A tryptophan on a helix of HypB, a hydrogenase maturation factor from Enterobacteriaceae, lies where a strand and a helix of an 88-residue minibinder come together on the target. Every structure and outcome described here is a computed prediction that has not been tested by experiment.

The target sequence, possibly a single domain of HypB: MLSVTEGEDKPLKYPHMFAAASLMLLNKVDLLPYLNFDVEKCIASAREVNPEIEIILISATSGEGMDQWLAWLEAQRCA

The starting binder: QKLNKSSAGIDIIVIKKSKDGVSIYIFFDDDDEIIVIEISADNKEDAEKSAERFARYLSKRFEEEDSDLLAFIIQIIRDALRLLLSLN

The two are predicted to dock like this:
Amino acid sequence: MLSVTEGEDKPLKYPHMFAAASLMLLNKVDLLPYLNFDVEKCIASAREVNPEIEIILISATSGEGMDQWLAWLEAQRCA
Amino acid sequence: QKLNKSSAGIDIIVIKKSKDGVSIYIFFDDDDEIIVIEISADNKEDAEKSAERFARYLSKRFEEEDSDLLAFIIQIIRDALRLLLSLN
Repeated sequence: MLSVTEGEDKPLKYPHMFAAASLMLLNKVDLLPYLNFDVEKCIASAREVNPEIEIILISATSGEGMDQWLAWLEAQRCA
Repeated sequence: QKLNKSSAGIDIIVIKKSKDGVSIYIFFDDDDEIIVIEISADNKEDAEKSAERFARYLSKRFEEEDSDLLAFIIQIIRDALRLLLSLN
């Protein structure tokens, strides 16, 4: 049980870091569909620490979410 | 823990944008290591050199690691540098 919670509860382990964050990119690695990472729990933990944090789901292997990442960057530059 | 350590990936990247620069925190799923990259807005050329140093460090640290993942991290760093710290 303990070995599978490292990523999901990191916002609770490092609350100062996440409380000051602007954006969280959550990388979905599609190596094994049964990888024990609960995306919804990770999001909930981050929102508990920082309710206004923006969250984008990305995939380093497929490129999913990269358009959203670039759009976020453009929004920051224009702001 | 000693078996097939190279299967670990990055599960979370956190971006903090401020007027002083950009901080990038990279979290790995199979150990407690956090890589912290601080990019100052003082000088664009110094920021680019810092980003290249971090890219070289990551390449050495992960040597023959998944090249797609490493290239992705380097691209994230360069995107942040180019778009958030670009000249006025």

That tryptophan is the target's W69. The binder's first strand pairs through backbone hydrogen bonds with target residues from S22 to N27, placing side chains against the target's F18, M24 and W69. The binder's second helix covers the target's A60, M66, W69 and L73. Each design below is made from the best design so far and compared with it, and its changes are kept only if it is predicted to bind better.

The first design makes the change K17D in the first strand, where lysine rests against target Q76 and forms a backbone hydrogen bond to target S22. Predicted binding is about the same. Aspartate gives up Q76 but keeps the backbone bond, which suggests that the lysine side chain adds little.

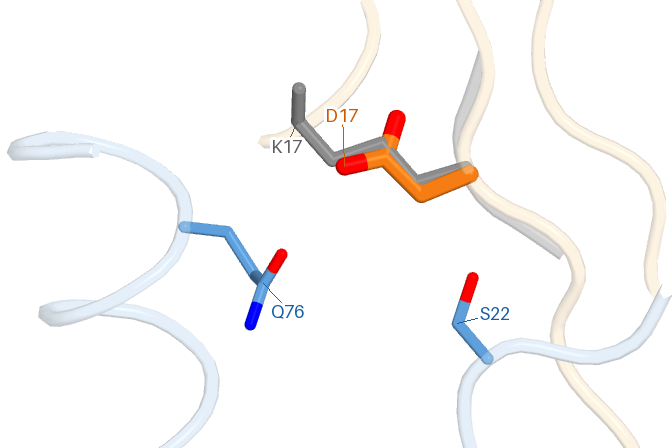
K17D beside target S22 and Q76, with the old side chain in gray, the new one in orange and target residues in blue. These views use one predicted model apiece and draw its polar contacts as dashes; some don't hold up in repeat predictions, and the text doesn't count them.

Next comes I13P/D79E/L83K/L84F. In the strand, I13 pairs with target L25; in the helix, D79 hydrogen-bonds to target W69, while the leucines cover target L73, Q76 and R77. This design is predicted to bind far worse, and it cannot be placed reliably on the target. Proline lacks the amide hydrogen used in strand pairing and is a plausible cause, though the helix changes may contribute.

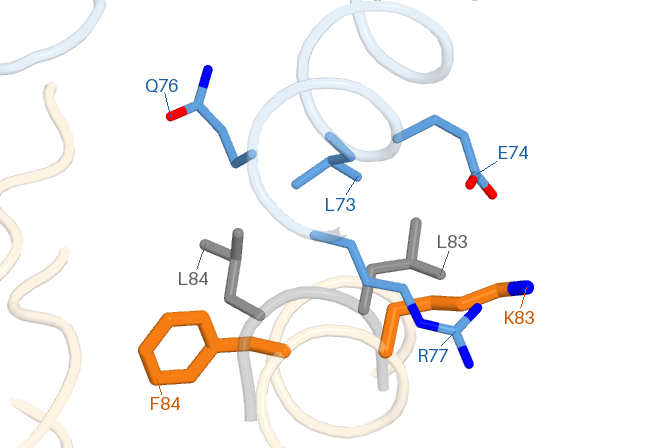
L84F and L83K laid onto the earlier pose, near target L73, E74, Q76 and R77.

I13E alone replaces the isoleucine that both pairs with and leans on target L25. The binder is predicted to bind worse. Glutamate keeps those contacts, but the pose shifts and binder I12 loses target F18. A charged group is probably a poor neighbor for the target's leucine.

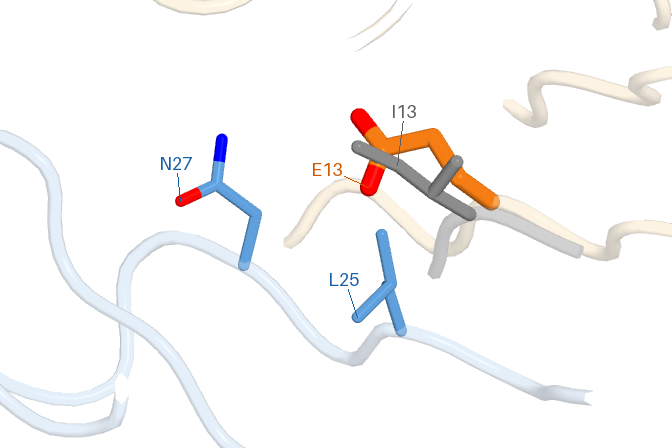
I13E with target L25 and N27.

L84W enlarges a helix residue that touches target L73 and Q76. The prediction hardly moves. Tryptophan finds no lasting partner, so the leucine's contacts appear dispensable.

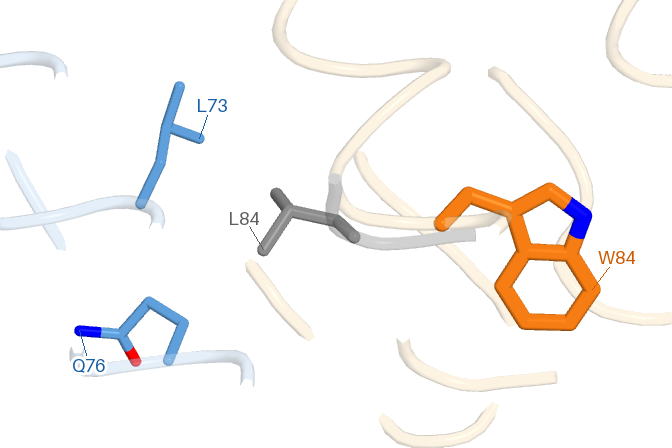
L84W next to target L73 and Q76.

At the start of the first strand, D11 forms a salt bridge with target K10 and pairs with the backbone of target N27. With D11A, the design is predicted to bind about as well as before. Alanine preserves the pairing, and binder I10 picks up target L35 and F37. Either the salt bridge is worth little or the new packing offsets its loss.

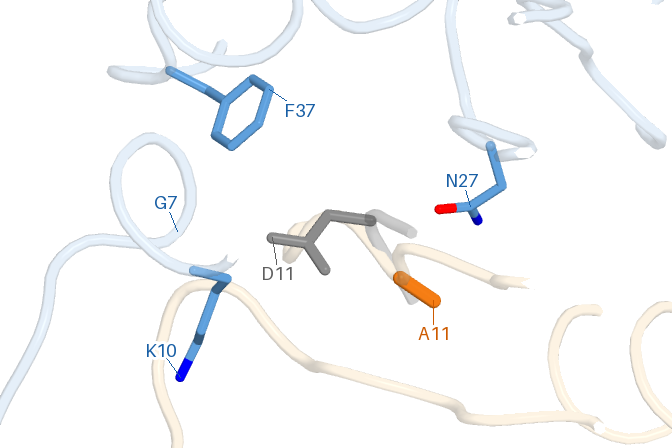
D11A among target G7, K10, N27 and F37.

I13E/I15F/D32A/L84V spans strand, loop and helix. I13 lies on target L25, I15 fits among target L23, W69 and W72, D32 only grazes target K13 and Y14, and L84 meets target L73 and Q76. Predicted binding is far worse, with no dependable bound arrangement. I13E is already unfavorable alone, and a rigid ring at position 15 may add crowding beside the tryptophans.

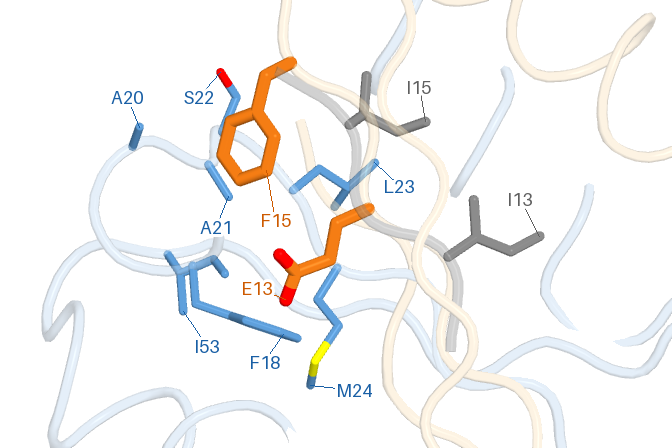
I15F and I13E superimposed on the earlier pose, near target F18, S22, L23 and M24.

D11Q puts a neutral amide in place of the aspartate that bridges to target K10. It is predicted to bind better and becomes the best design so far. Glutamine still pairs with target N27, hydrogen-bonds to K10 and also reaches the backbone of target E6. Since alanine removes the charge without benefit, that added reach is the likelier explanation.

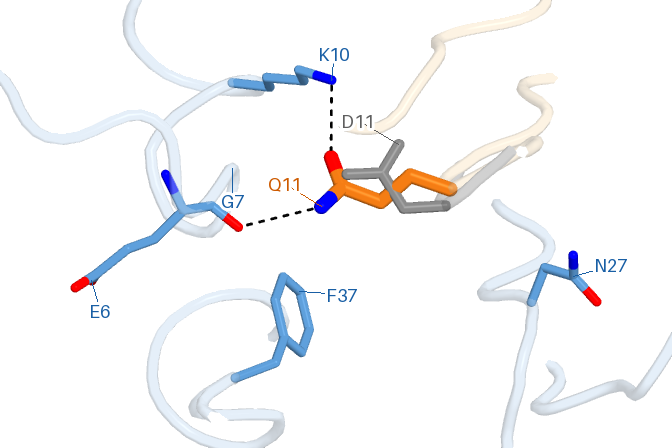
D11Q with target E6, K10 and N27.

Q11Y/V14F/K16Y/I76Q then replaces this glutamine, along with V14 on target F18 and A21, K16 on target A20, and I76 on target W69. The result is predicted to bind far worse. Binder Y11 moves onto target L31 and F37, the other new rings reach target M17, and the new glutamine hydrogen-bonds to W69. However, the pose shifts, and binder I12 and F27 both lose target F18. The bulkier strand may make its new contacts at the expense of existing ones.

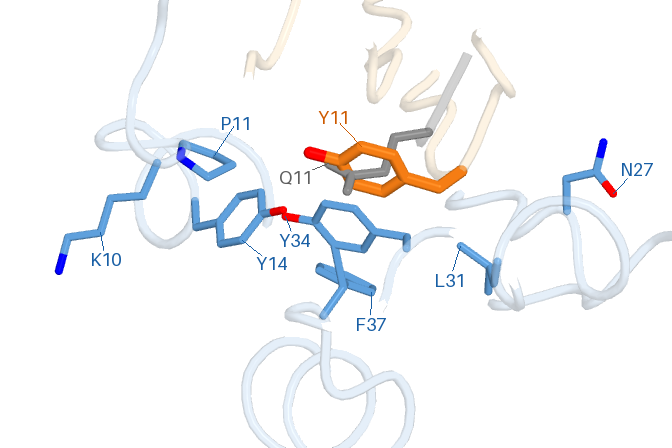
Q11Y near target K10, N27, L31 and F37.

In I15M/D32V/I76M/L83H, both isoleucines being replaced touch target W69, L83 touches target L73 and R77, and D32 has no regular partner. This combination is predicted to bind far worse, and its position on the target is uncertain. Exchanging branched side chains for flexible ones around W69 could loosen the interface, but no single change can be blamed.

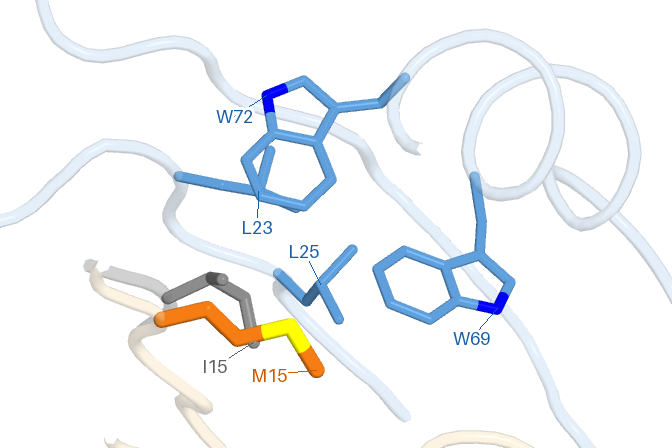
I15M with target L23, L25, W69 and W72.

L3M/Q11D/V14L/L69E alters L3 and L69, neither in steady contact with the target, as well as Q11, bonded to target E6 and K10, and V14, on target F18 and A21. The design is predicted to bind better, and all these changes carry forward, including the return to aspartate. Binder L14 now also reaches target M17 and M24, E69 sits on target A60 and hydrogen-bonds to target T61, and D11 regains its salt bridge; M3 stays out of contact. Fuller hydrophobic packing and the new helix contact probably help, in unknown proportions.

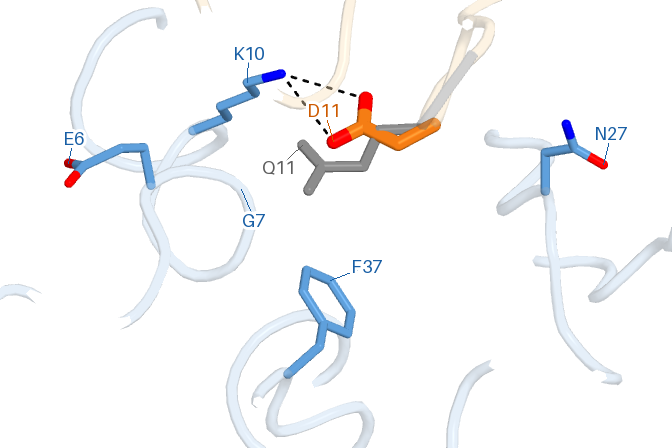
Q11D beside target E6, K10 and N27.

K17L/E69D replaces the lysine beside target Q76 and shortens the glutamate on target A60 and T61. Predicted binding stays level. Binder L17 adds target W72, while D69 only brushes target N27 and A60. A gain and a loss may cancel, or both may be minor.

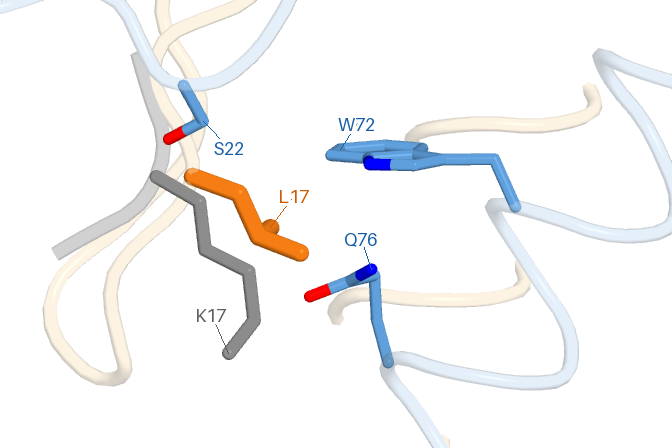
K17L with target S22, W72 and Q76.

A8F/L84M changes a loop alanine with no settled target contact and the leucine now lying on target W72 and Q76. The design is predicted to bind much as before. Neither new side chain holds on to the target, again suggesting that position 84 contributes little.

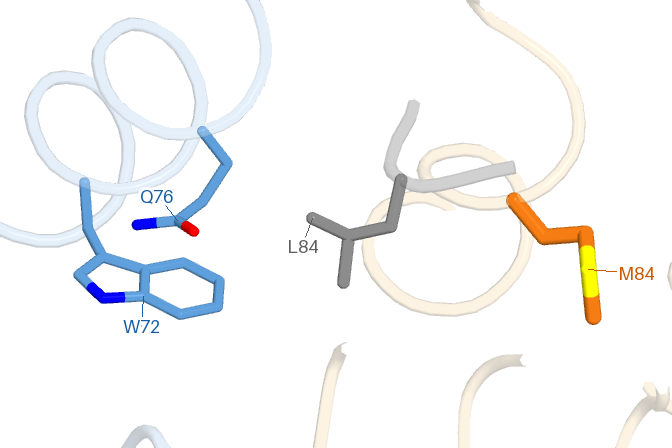
L84M near target W72 and Q76.

In the second helix, F72M replaces a ring that rests on target A60 and M66. This design is predicted to bind better and takes over as the best design so far. Methionine keeps the same partners, and binder I76 now reaches M66 too. The slimmer, more flexible side chain may let the helix settle more closely against this patch.

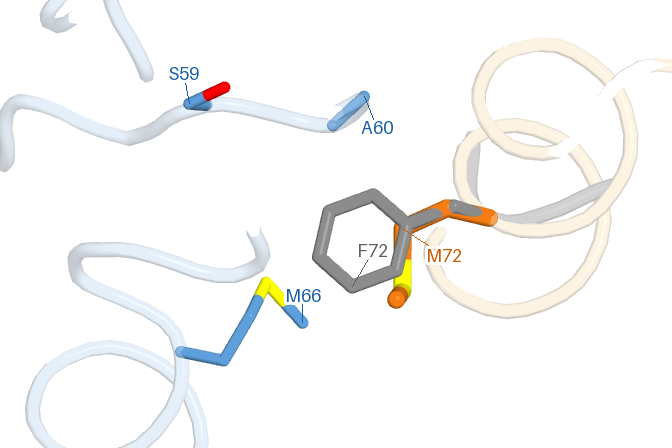
F72M against target S59, A60 and M66.

K17M revisits the lysine that contacts target S22 and Q76. There is no appreciable difference in predicted binding. The new methionine touches target W72 but lacks the backbone bond to S22. With aspartate and leucine also tolerated, this end of the strand seems permissive.

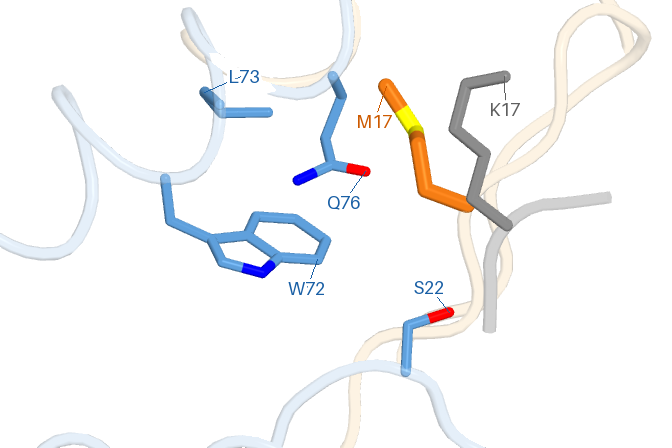
K17M with target S22, W72, L73 and Q76.

D68G/L83F changes the helix where D68 skims target A60 and where L83 meets target L73. The pair is predicted to bind better, so both changes are kept. Binder F83 spreads across target L73, E74 and R77, G68 remains marginal, and E69 loses its hydrogen bond to target T61. The ring's broader packing is a reasonable explanation, although an effect of the glycine cannot be excluded.

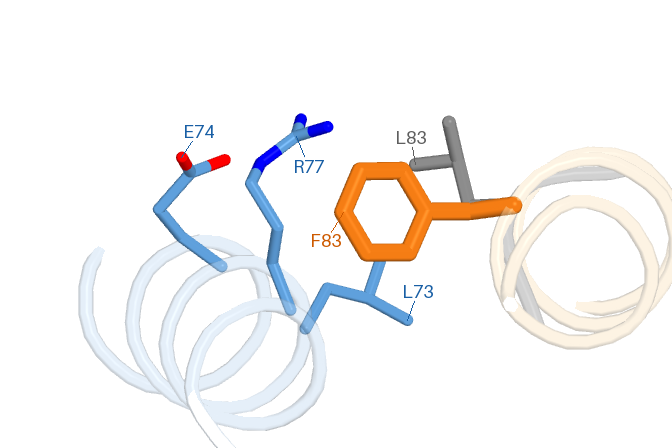
L83F against target L73, E74 and R77.

L14I/Y25D/D32Y/I76Y involves L14 in the hydrophobic patch around target F18, second-strand Y25 on target M17, D32 at the edge of target Y14, and I76 on target M66 and W69. Binding is predicted to be far worse. Binder I14 and D25 keep their partners and Y32 finds none, while Y76 trades W69 for target A60. Leaving the tryptophan, setting a charge against methionine or altering the branching at position 14 could each be costly.

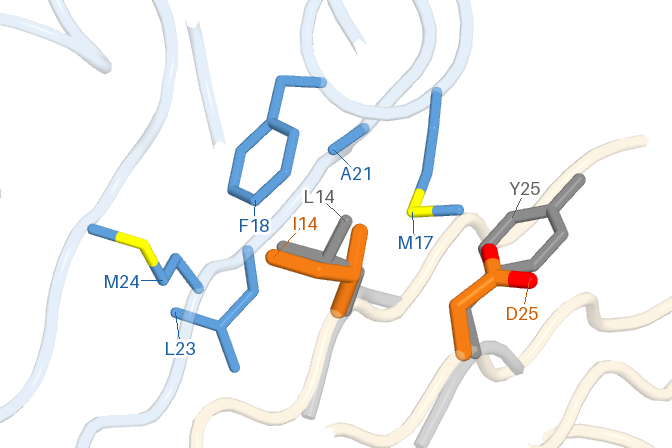
L14I and Y25D near target M17, F18, A21 and M24.

With K16T/I73L/I76D/F83L, the outgoing side chains touch, respectively, the target's A20, its A60, its M66 and W69, and its L73, E74 and R77. The design is predicted to bind far worse. Binder T16 keeps its partner and the leucine at 73 adds target W69, but D76 retains only W69 and L83 only target L73. Binder M72 also comes away from target A60 and M66. A carboxylate in this hydrophobic patch is a likely burden, perhaps compounded by losing the ring at 83.

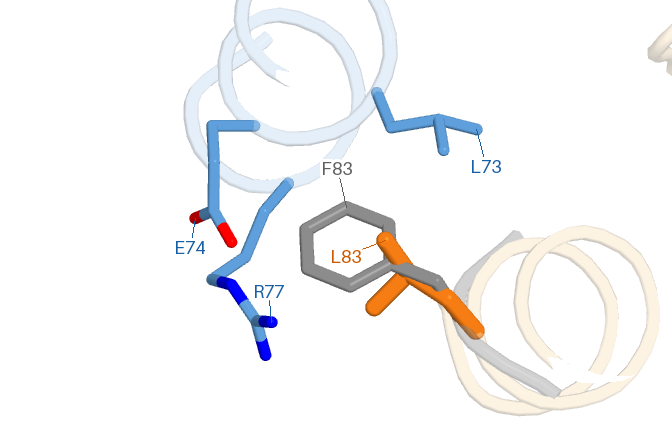
F83L with target L73, E74 and R77.

I12Y/L14A/D32I/M72Q replaces I12 and L14, which share target F18 and M24, together with D32 near target Y14 and M72 on target A60 and M66. Far worse binding is predicted. Binder Y12 extends to target L26, F37 and C42, but A14 keeps only F18. Binder Q72 gives up M66 and bonds to the backbone of target T61, and I32 has no steady partner. The tyrosine's wider reach apparently cannot make up for lost packing, and may itself disturb the strand.

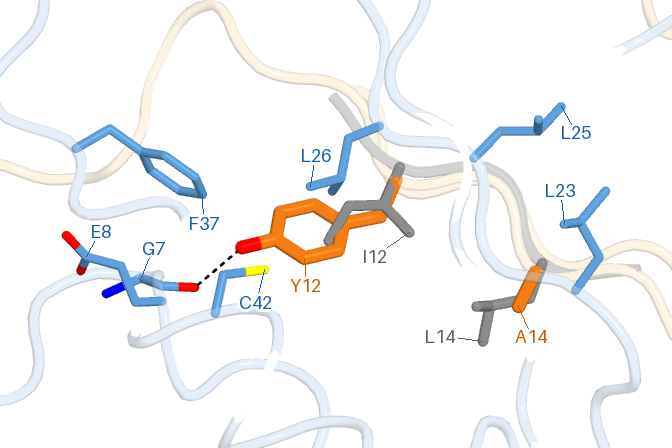
I12Y and L14A near target G7, L26, F37 and C42.

L14M changes only the leucine that sits among target M17, F18, A21 and M24. It is predicted to bind far worse. Methionine touches the same residues, so the contacts do not explain the drop; leucine's shape may simply fit more closely.

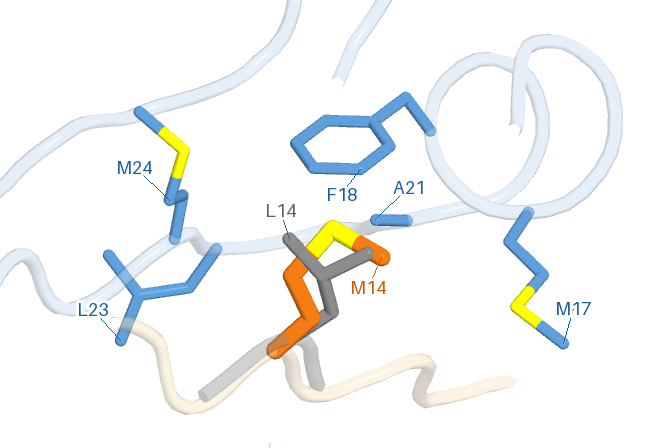
L14M among target M17, F18, A21 and M24.

The best design overall carries L3M/V14L/D68G/L69E/F72M/L83F. It is predicted to bind far better than the starting binder, and its interface is modelled with confidence.

Its sequence: QKMNKSSAGIDIILIKKSKDGVSIYIFFDDDDEIIVIEISADNKEDAEKSAERFARYLSKRFEEEDSGELAMIIQIIRDALRFLLSLN

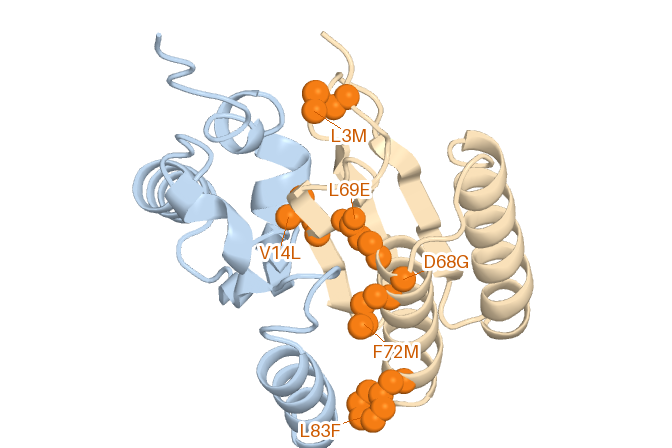
The final complex, with the target in pale blue, the binder in pale orange and side chains that differ from the start as orange spheres.

Against this target, the predictions favor a binder strand whose positions 11, 13 and 15 pair with the backbone of target N27, L25, L23 and S22. Isoleucine is preferred to glutamate at 13, and isoleucines remain at 12 and 15, where replacements come only in unfavorable combinations. Leucine is the best-supported choice at 14, facing target F18 and M24, where even methionine is costly. At 11, glutamine beats aspartate in a direct comparison, although the final design has aspartate.

On the helix, the predictions favor hydrophobic cover for target A60, M66, W69 and L73: methionine at binder position 72 and, on the evidence of combined changes, isoleucine at 76 and phenylalanine at 83. Glutamate at 69 supplies a polar contact, ending up bonded to target N27, while positions 17 and 84 tolerate several side chains. The predictions argue against an acidic residue at 13 and, less directly, against proline in the pairing strand, several new aromatic rings along it, and polar or charged side chains at 76, beside the target's W69.